# Designing a nanobody against HslJ

The target was heat shock protein HslJ from Pseudomonadota: MRRSTALSLALATTLACAAGAARSAETISGGEWLVIAQDGVRVSYEASFAIDADGQISGKAPCNRYFGPNQAELPALALTAIASTRMACDRMADEHAYLTALGAMTGAEIRGETLVLTGPDDSSLEFSRDPGSKSLVCDTCGG

The starting nanobody, numbered sequentially like the target rather than by an antibody scheme: EVQLVESGGGVVQPGGSLRLSCVASRIDSDDWIMAWYRQTPGNQRDWLATIQADGSTYYADSVKGRFTVSRDNAKNTVYLQMNSLRPEDTALYYCRDQPNGYWGQGTLVTVSS

The predicted pose of the binder on its target:
């Protein structure tokens, strides 16, 4: 009834968490990720990111669709050859900032339900599969 | 529903040249981003080059300066001119319709002395 019983329960809980973590790698690919933050600051524009089993990235930037290879193997990124459609719109500054940041990213990781891309000088892009759920980015709720 | 057919593969000596073609059998007016890949047995497909509708291009470092991608929009054809070929360029070569994710069947290039 002493410390030994409490240690056994803690070990069982730890094993359950480890089993859940093994499935996060499969969830990086095969679906859309929606941007929520850049460099730790909530974004006010919309963009999406996906990467497939062949390492091909794609998505919708604020104005244009984009496509390119990951020239590294996950979790590493090398996204220097991003092609895009050439539609002009009133959010081209946001698009340029997004695609420039994306092209500089060097690593990817899952943090909970968030995909975090990281780059030089502590740069980052954060994404969620369901940004309208319980992970609220308050730029949209505060106006 | 769009078919891509690669051709122009063959056997060539090191230092030689080949031109690959990729012809789309049905035309989508939105088909403006095309890419070339290659694959060796047991490996993922490697990206080589991309061409956009406005003629702008990207190249993988491994082929930059040796390979040139071009497009003839009237023929719905994309070309890959391969110069200064090396034994490590031996692979099955594919074209891809980037927005739609469709692949051709591939054409084999063998570089061997």
């Amino acid at each position: 009834m002493r410390r030994s019983t409490a240690l056994s329960l803690a070990l069982a809980t730890t094993l359950a968490c480890a089993a859940g973590a093994a499935r996060s790698a499969e969830t990086i690919s095969g679906g859309e990720w929606l941007v929520i933050a850049q460099d730790g600051v909530r974004v006010s524009y919309e963009a999406s990111f996906a990467i497939d089993a062949d390492g091909q990235i794609s998505g919708k930037a604020p104005c244009n669709r984009y496509f390119g290879p990951n020239q590294a193997e996950l979790p590493a990124l090398a996204l220097t050859a991003i092609a895009s459609t050439r539609m002009a719109c009133d959010r081209m500054a946001d698009e340029h900032a997004y695609l420039t940041a994306l092209g500089a990213m060097t690593g990817a990781e899952i943090r909970g339900e968030t995909l975090v891309l990281t780059g030089p000088d502590d740069s980052s892009l954060e994404f969620s599969r369901d940004p309208g759920s319980k992970s609220l980015v308050c730029d949209t709720c505060g106006g | 529903e769009v078919q891509l057919v690669e051709s122009g593969g063959g056997v060539v000596q090191p230092g030689g040249s080949l031109r690959l073609s990729c012809v789309a059998s049905r035309i989508d007016s939105d088909d403006w981003i095309m890419a070339w890949y290659r694959q060796t047995p047991g490996n993922q497909r490697d990206w080589l080059a991309t061409i956009q509708a406005d003629g702008s291009t990207y190249y993988a470092d491994s082929v930059k300066g040796r390979f040139t991608v071009s497009r003839d929009n009237a023929k719905n054809t994309v070309y890959l001119q391969m110069n200064s070929l090396r034994p490590e360029d031996t692979a099955l070569y594919y074209c891809r319709d980037q927005p739609n994710g469709y692949w051709g069947q591939g054409t084999l290039v063998t570089v061997s002395s």

All structures and outcomes here were computed from predicted models of the interface, not measured.

## CDR contacts around target F67 and A83

In trial 1, the edit Y58R in the binder's CDR2 underperformed the starting design in silico. Like tyrosine, arginine packed against target A81 and I82 and hydrogen-bonded to the I82 backbone, but elsewhere binder P99 lost its backbone hydrogen bond to target R65. A flexible, charged chain may have suited this nonpolar stretch less well than a ring.

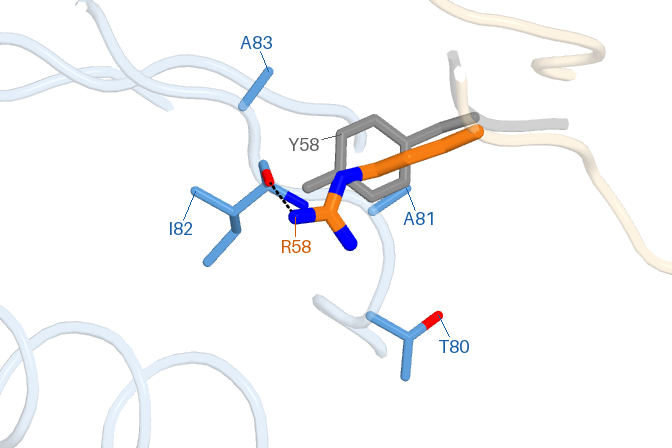
Y58R beside target A81, I82 and A83, with the old side chain in gray, the new one in orange and target residues in blue. Throughout, dashed lines are the polar contacts of just the one model drawn; the discussion ignores those that don't recur across predictions.

Trial 2 made the CDR1 edit I33F, and computed binding fell sharply. Isoleucine had rested against target F67, A83 and S84, whereas the phenylalanine variant could not be placed reliably on the target. The ring was perhaps too bulky for the site.

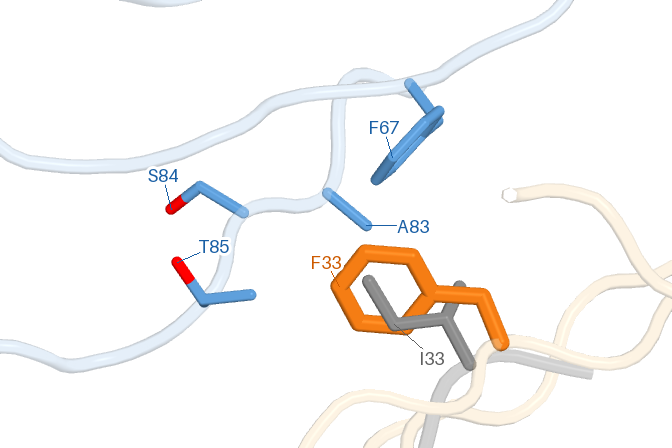
I33F near target F67, A83 and S84.

Trial 3 introduced Q98V in CDR3, which outperformed the starting design in silico and became the running best. Both glutamine and valine packed against target F67. A compact hydrocarbon side chain probably made a better neighbor for that ring than a long one ending in a polar amide.

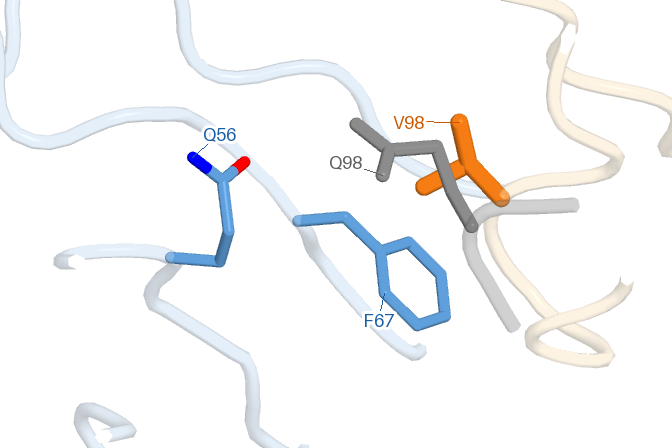
Q98V with target Q56 and F67.

Trial 4 paired Q52Y in CDR2 with P99N in CDR3, and computed binding dropped far below the running best. Binder Q52 had touched target A83 and hydrogen-bonded to the S84 backbone, while binder P99 had lain against target F67 and made a backbone hydrogen bond to R65. The variant gave no dependable binding geometry, and either edit could have been responsible.

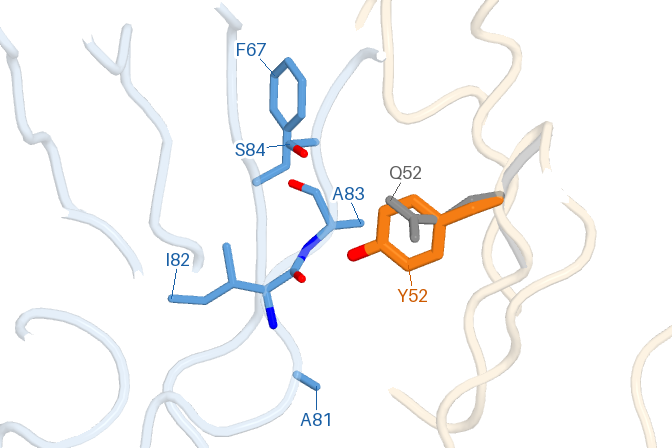
Q52Y laid onto the earlier design's pose, near target F67, A83 and S84.

Trial 5 combined the CDR2 edits T50S and Y58M and underperformed badly in silico. Threonine had only grazed target A83, and serine made no lasting contact. Methionine kept tyrosine's packing on target A81, I82 and A83 but lacked the hydrogen bond to the I82 backbone. Losing the ring may have mattered, though the two edits could not be separated.

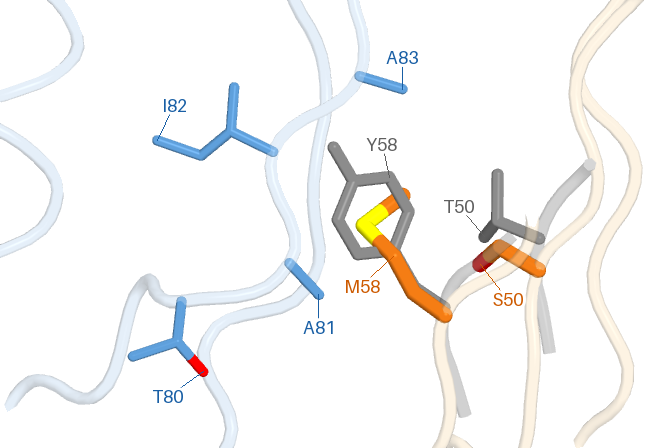
Y58M and T50S, with target A81, I82 and A83.

With Q52L and P99E in trial 6, computed binding again went down steeply. No trustworthy arrangement of the complex emerged. Leucine could not reproduce glutamine's side-chain hydrogen bond to the target S84 backbone, and glutamate would have brought a charge next to target F67. Either was a plausible cause.

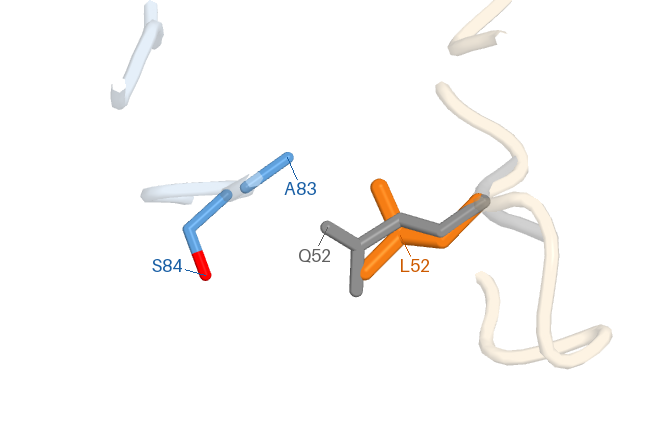
Q52L laid onto the earlier design's pose, beside target A83 and S84.

The edit in trial 7, I33V, fell far short of the running best in silico. Valine is only one carbon smaller than isoleucine, yet it lost the contact with target F67 and merely brushed A83 and S84. Together with the phenylalanine result, this suggested a site with little tolerance for a change of size in either direction.

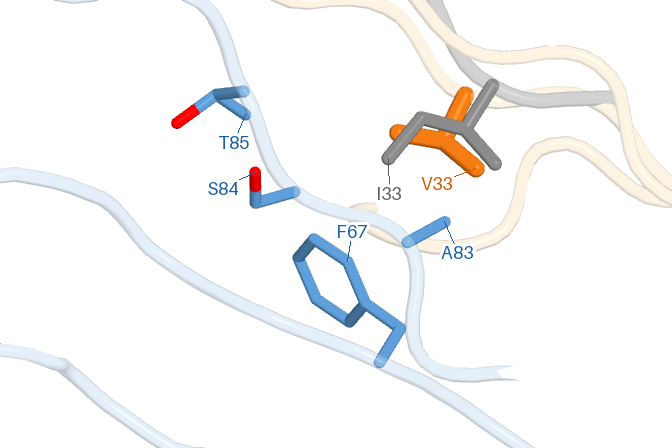
I33V with target F67, A83 and S84.

Trial 8 tried V98F, and computed binding went down. Phenylalanine packed against target F67 just as valine had, so the contacts did not explain the loss. Since valine had now beaten both glutamine and phenylalanine, the position seemed to prefer a side chain that was small as well as nonpolar.

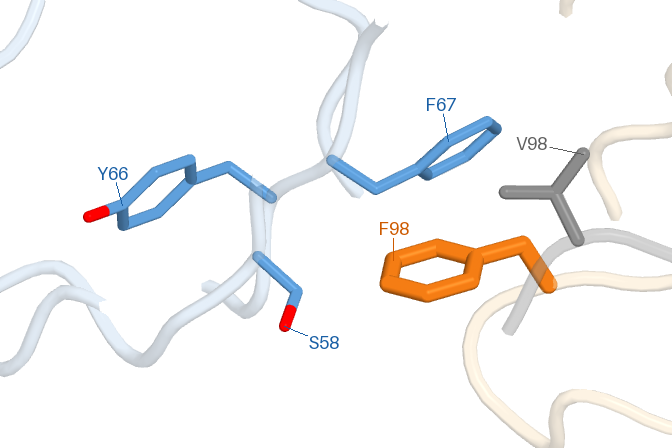
V98F near target S58, Y66 and F67.

## CDR2 and the target loop from T80 to T85

Trial 9 made the CDR2 edit S56I, which raised computed binding and joined Q98V in the running best. Neither serine nor isoleucine held a steady contact with the target, leaving the gain without a direct explanation. An effect on the shape of the binder's own loop was one possibility.

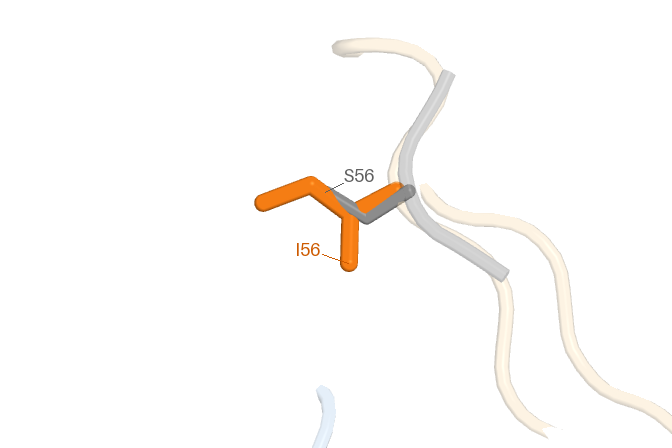
S56I, with no target residue close enough to be drawn.

In trial 10, Y58W left computed binding about level, and tyrosine stayed. Tryptophan preserved the packing against target A81, I82 and A83 but gave up the hydrogen bond to the I82 backbone. That bond was apparently dispensable when a broad aromatic face covered the loop.

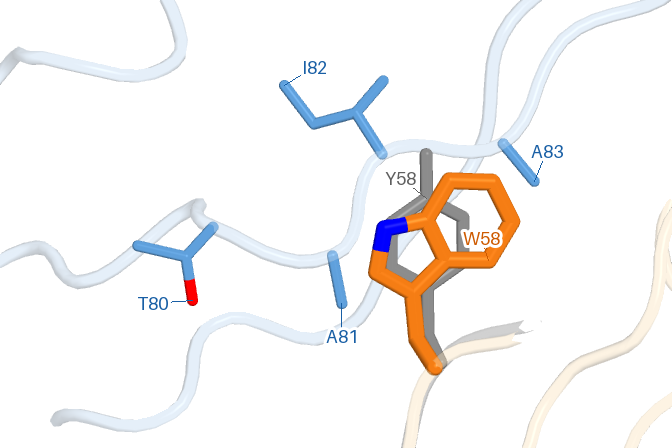
Y58W beside target A81, I82 and A83.

Trial 11 tested I33N, which underperformed by a wide margin in silico. Where isoleucine had nestled against target F67, A83 and S84, the asparagine variant yielded no reliable complex. Asparagine is not far from isoleucine in size, but its amide needs hydrogen-bond partners that this largely nonpolar patch probably could not supply.

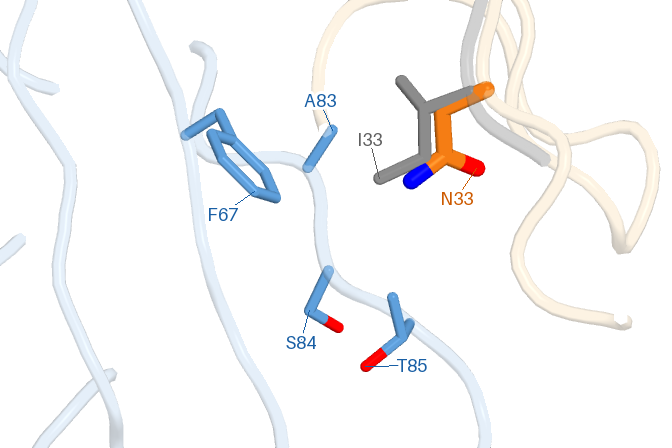
I33N laid onto the earlier design's pose, near target F67, A83 and S84.

For I33E with Y58L in trial 12, computed binding plunged. The model could not settle on a placement for this variant. Glutamate replaced the hydrophobic partner of target F67 with a charge, and leucine removed the ring covering target A81 to A83. Both changes looked unfavorable, but their shares of the loss were unknown.

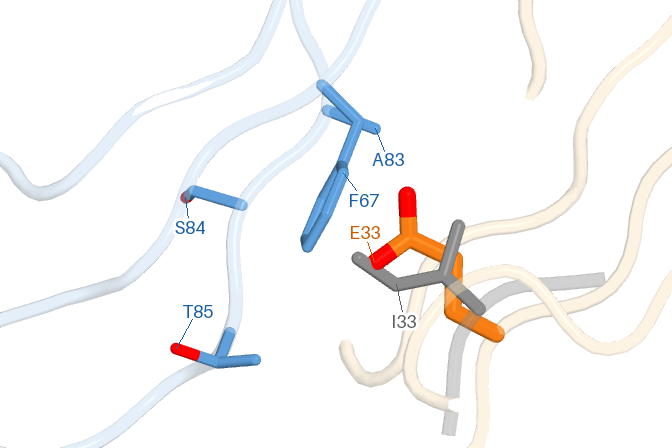
I33E laid onto the earlier design's pose, with target F67, A83 and S84.

Trial 13, Y58H, roughly matched the running best in silico without replacing it. Histidine retained the hydrogen bond to the target I82 backbone, although its packing shrank to A81. Tryptophan had kept the packing and histidine the bond, so their shared feature, a flat aromatic ring, seemed more important than either particular interaction.

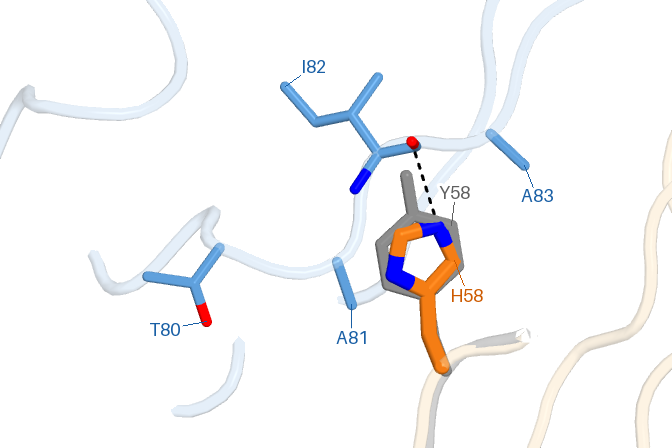
Y58H next to target A81, I82 and A83.

Trial 14 joined Y58N to P99T and underperformed heavily in silico. Asparagine packed only against target A81 and made no hydrogen bond to I82. Threonine kept the backbone hydrogen bond to target R65 but lost proline's contact with F67. Packing thinned at both sites, so neither edit could be singled out.

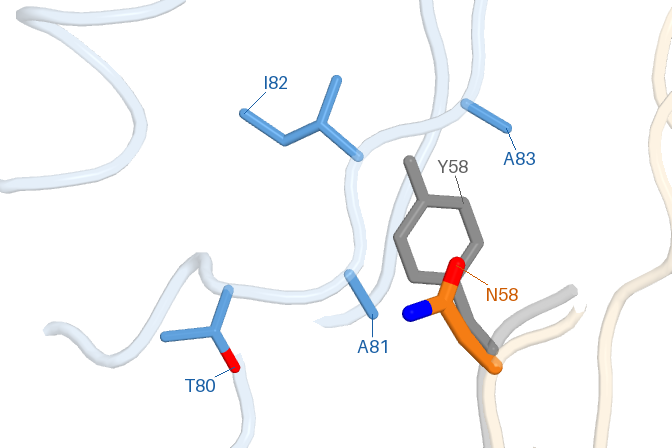
Y58N with target A81, I82 and A83.

Trial 15 repeated I33F, now alongside Q98V and S56I, and computed binding went far down once more. This time the complex could be modelled, with phenylalanine touching target F67, A83 and S84 and also reaching T85. Binder R96 gained a salt bridge with target D52, while binder Q44 lost a hydrogen bond to target D54. These distant changes hinted that the larger ring had shifted the binder, so extra contacts need not have meant a better fit.

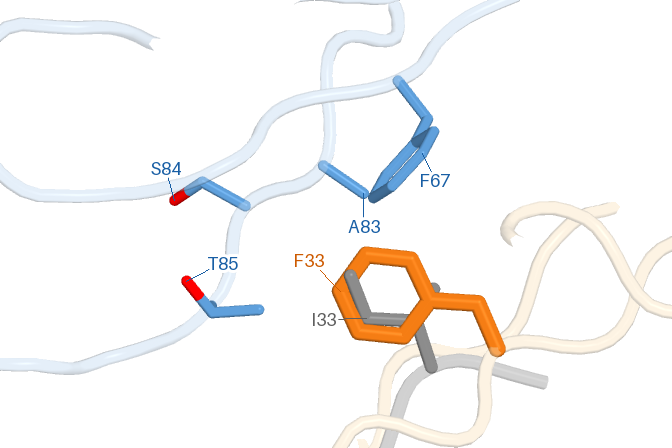
I33F among target F67, A83, S84 and T85.

In trial 16, Y58I lowered computed binding greatly. Isoleucine packed against target A81 alone, losing I82, A83 and the backbone hydrogen bond, and binder Q44 again lost its bond to target D54. As a single edit, it showed that hydrophobicity was not enough here. A branched chain probably could not lie along the loop as a ring did.

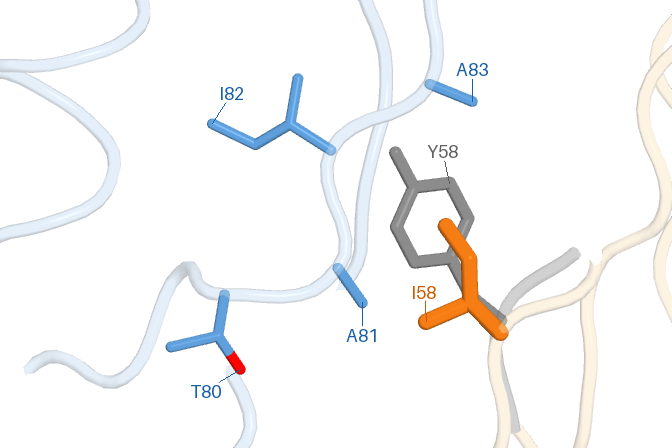
Y58I beside target A81, I82 and A83.

## The CDR2 edge and CDR3 near target Q71 and R65

Trial 17 made Y59L in CDR2, and computed binding hardly moved, so the edit was not kept. Tyrosine had only skimmed target Q71, and leucine formed no persistent contact. Unlike its neighbor Y58, this binder residue appeared to contribute little to the interface.

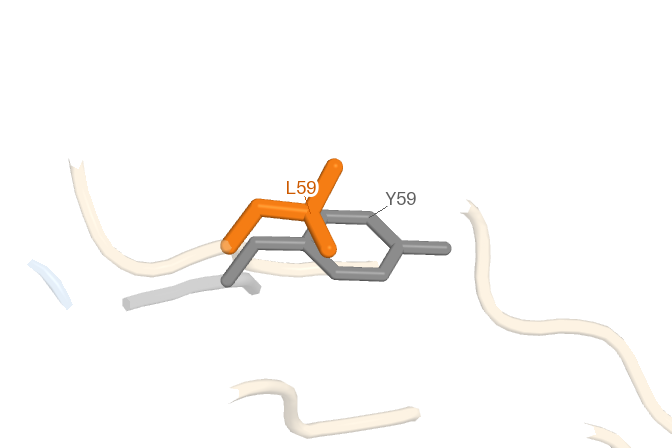
Y59L, with no target residue near enough to be shown.

Trial 18 combined Y59F with P99I and outperformed the running best in silico, so both edits were kept. Phenylalanine lost tyrosine's faint touch on target Q71 and made no stable contact of its own. Isoleucine preserved proline's backbone hydrogen bond to target R65 and its packing on F67, and extended to T85. That added nonpolar contact was a plausible source of the gain, but neither edit was tested alone.

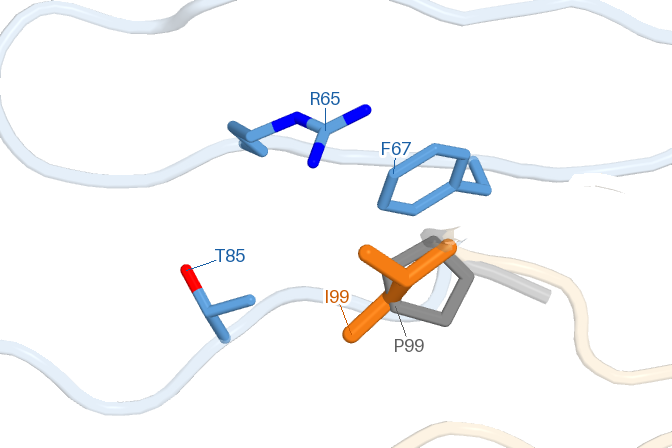
P99I with target R65, F67 and T85.

## The whole interface

The best design overall carried S56I, Y59F, Q98V and P99I. It far outperformed the starting nanobody in silico, and its interface was predicted with confidence.

Its sequence was: EVQLVESGGGVVQPGGSLRLSCVASRIDSDDWIMAWYRQTPGNQRDWLATIQADGITYFADSVKGRFTVSRDNAKNTVYLQMNSLRPEDTALYYCRDVINGYWGQGTLVTVSS

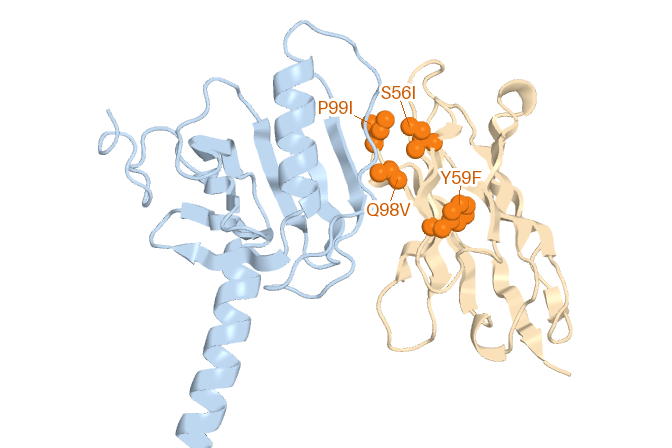
The final complex, with the target in pale blue, the binder in pale orange and the side chains that differ from the start as orange spheres.

The predictions favored close nonpolar packing around target F67, supplied by binder positions 33, 98 and 99. Position 33 needed isoleucine among the residues tried, with smaller, larger and polar replacements all costly. Position 98 did best with compact valine. Isoleucine suited position 99, whereas asparagine, glutamate and threonine appeared only in pairs that fared poorly.

Along target A81 to A83, the predictions favored an aromatic ring at binder position 58, where tyrosine, tryptophan and histidine performed comparably. Binder Q52, hydrogen-bonded to the target S84 backbone, seemed worth keeping, although it was never changed alone. Away from steady target contact, isoleucine was favored over serine at binder position 56, and position 59 tolerated change.

Several unedited binder residues completed the modelled interface. D31 touched target T85 and hydrogen-bonded to the R86 backbone, and D54 formed a salt bridge with target R86. In the framework, Y37 hydrogen-bonded to target Q56, and W47 packed against target P69, Q71 and A81. Within that setting, the predictions argued against extra bulk at binder positions 33 and 98, polar side chains facing target F67, and removal of the ring at binder position 58.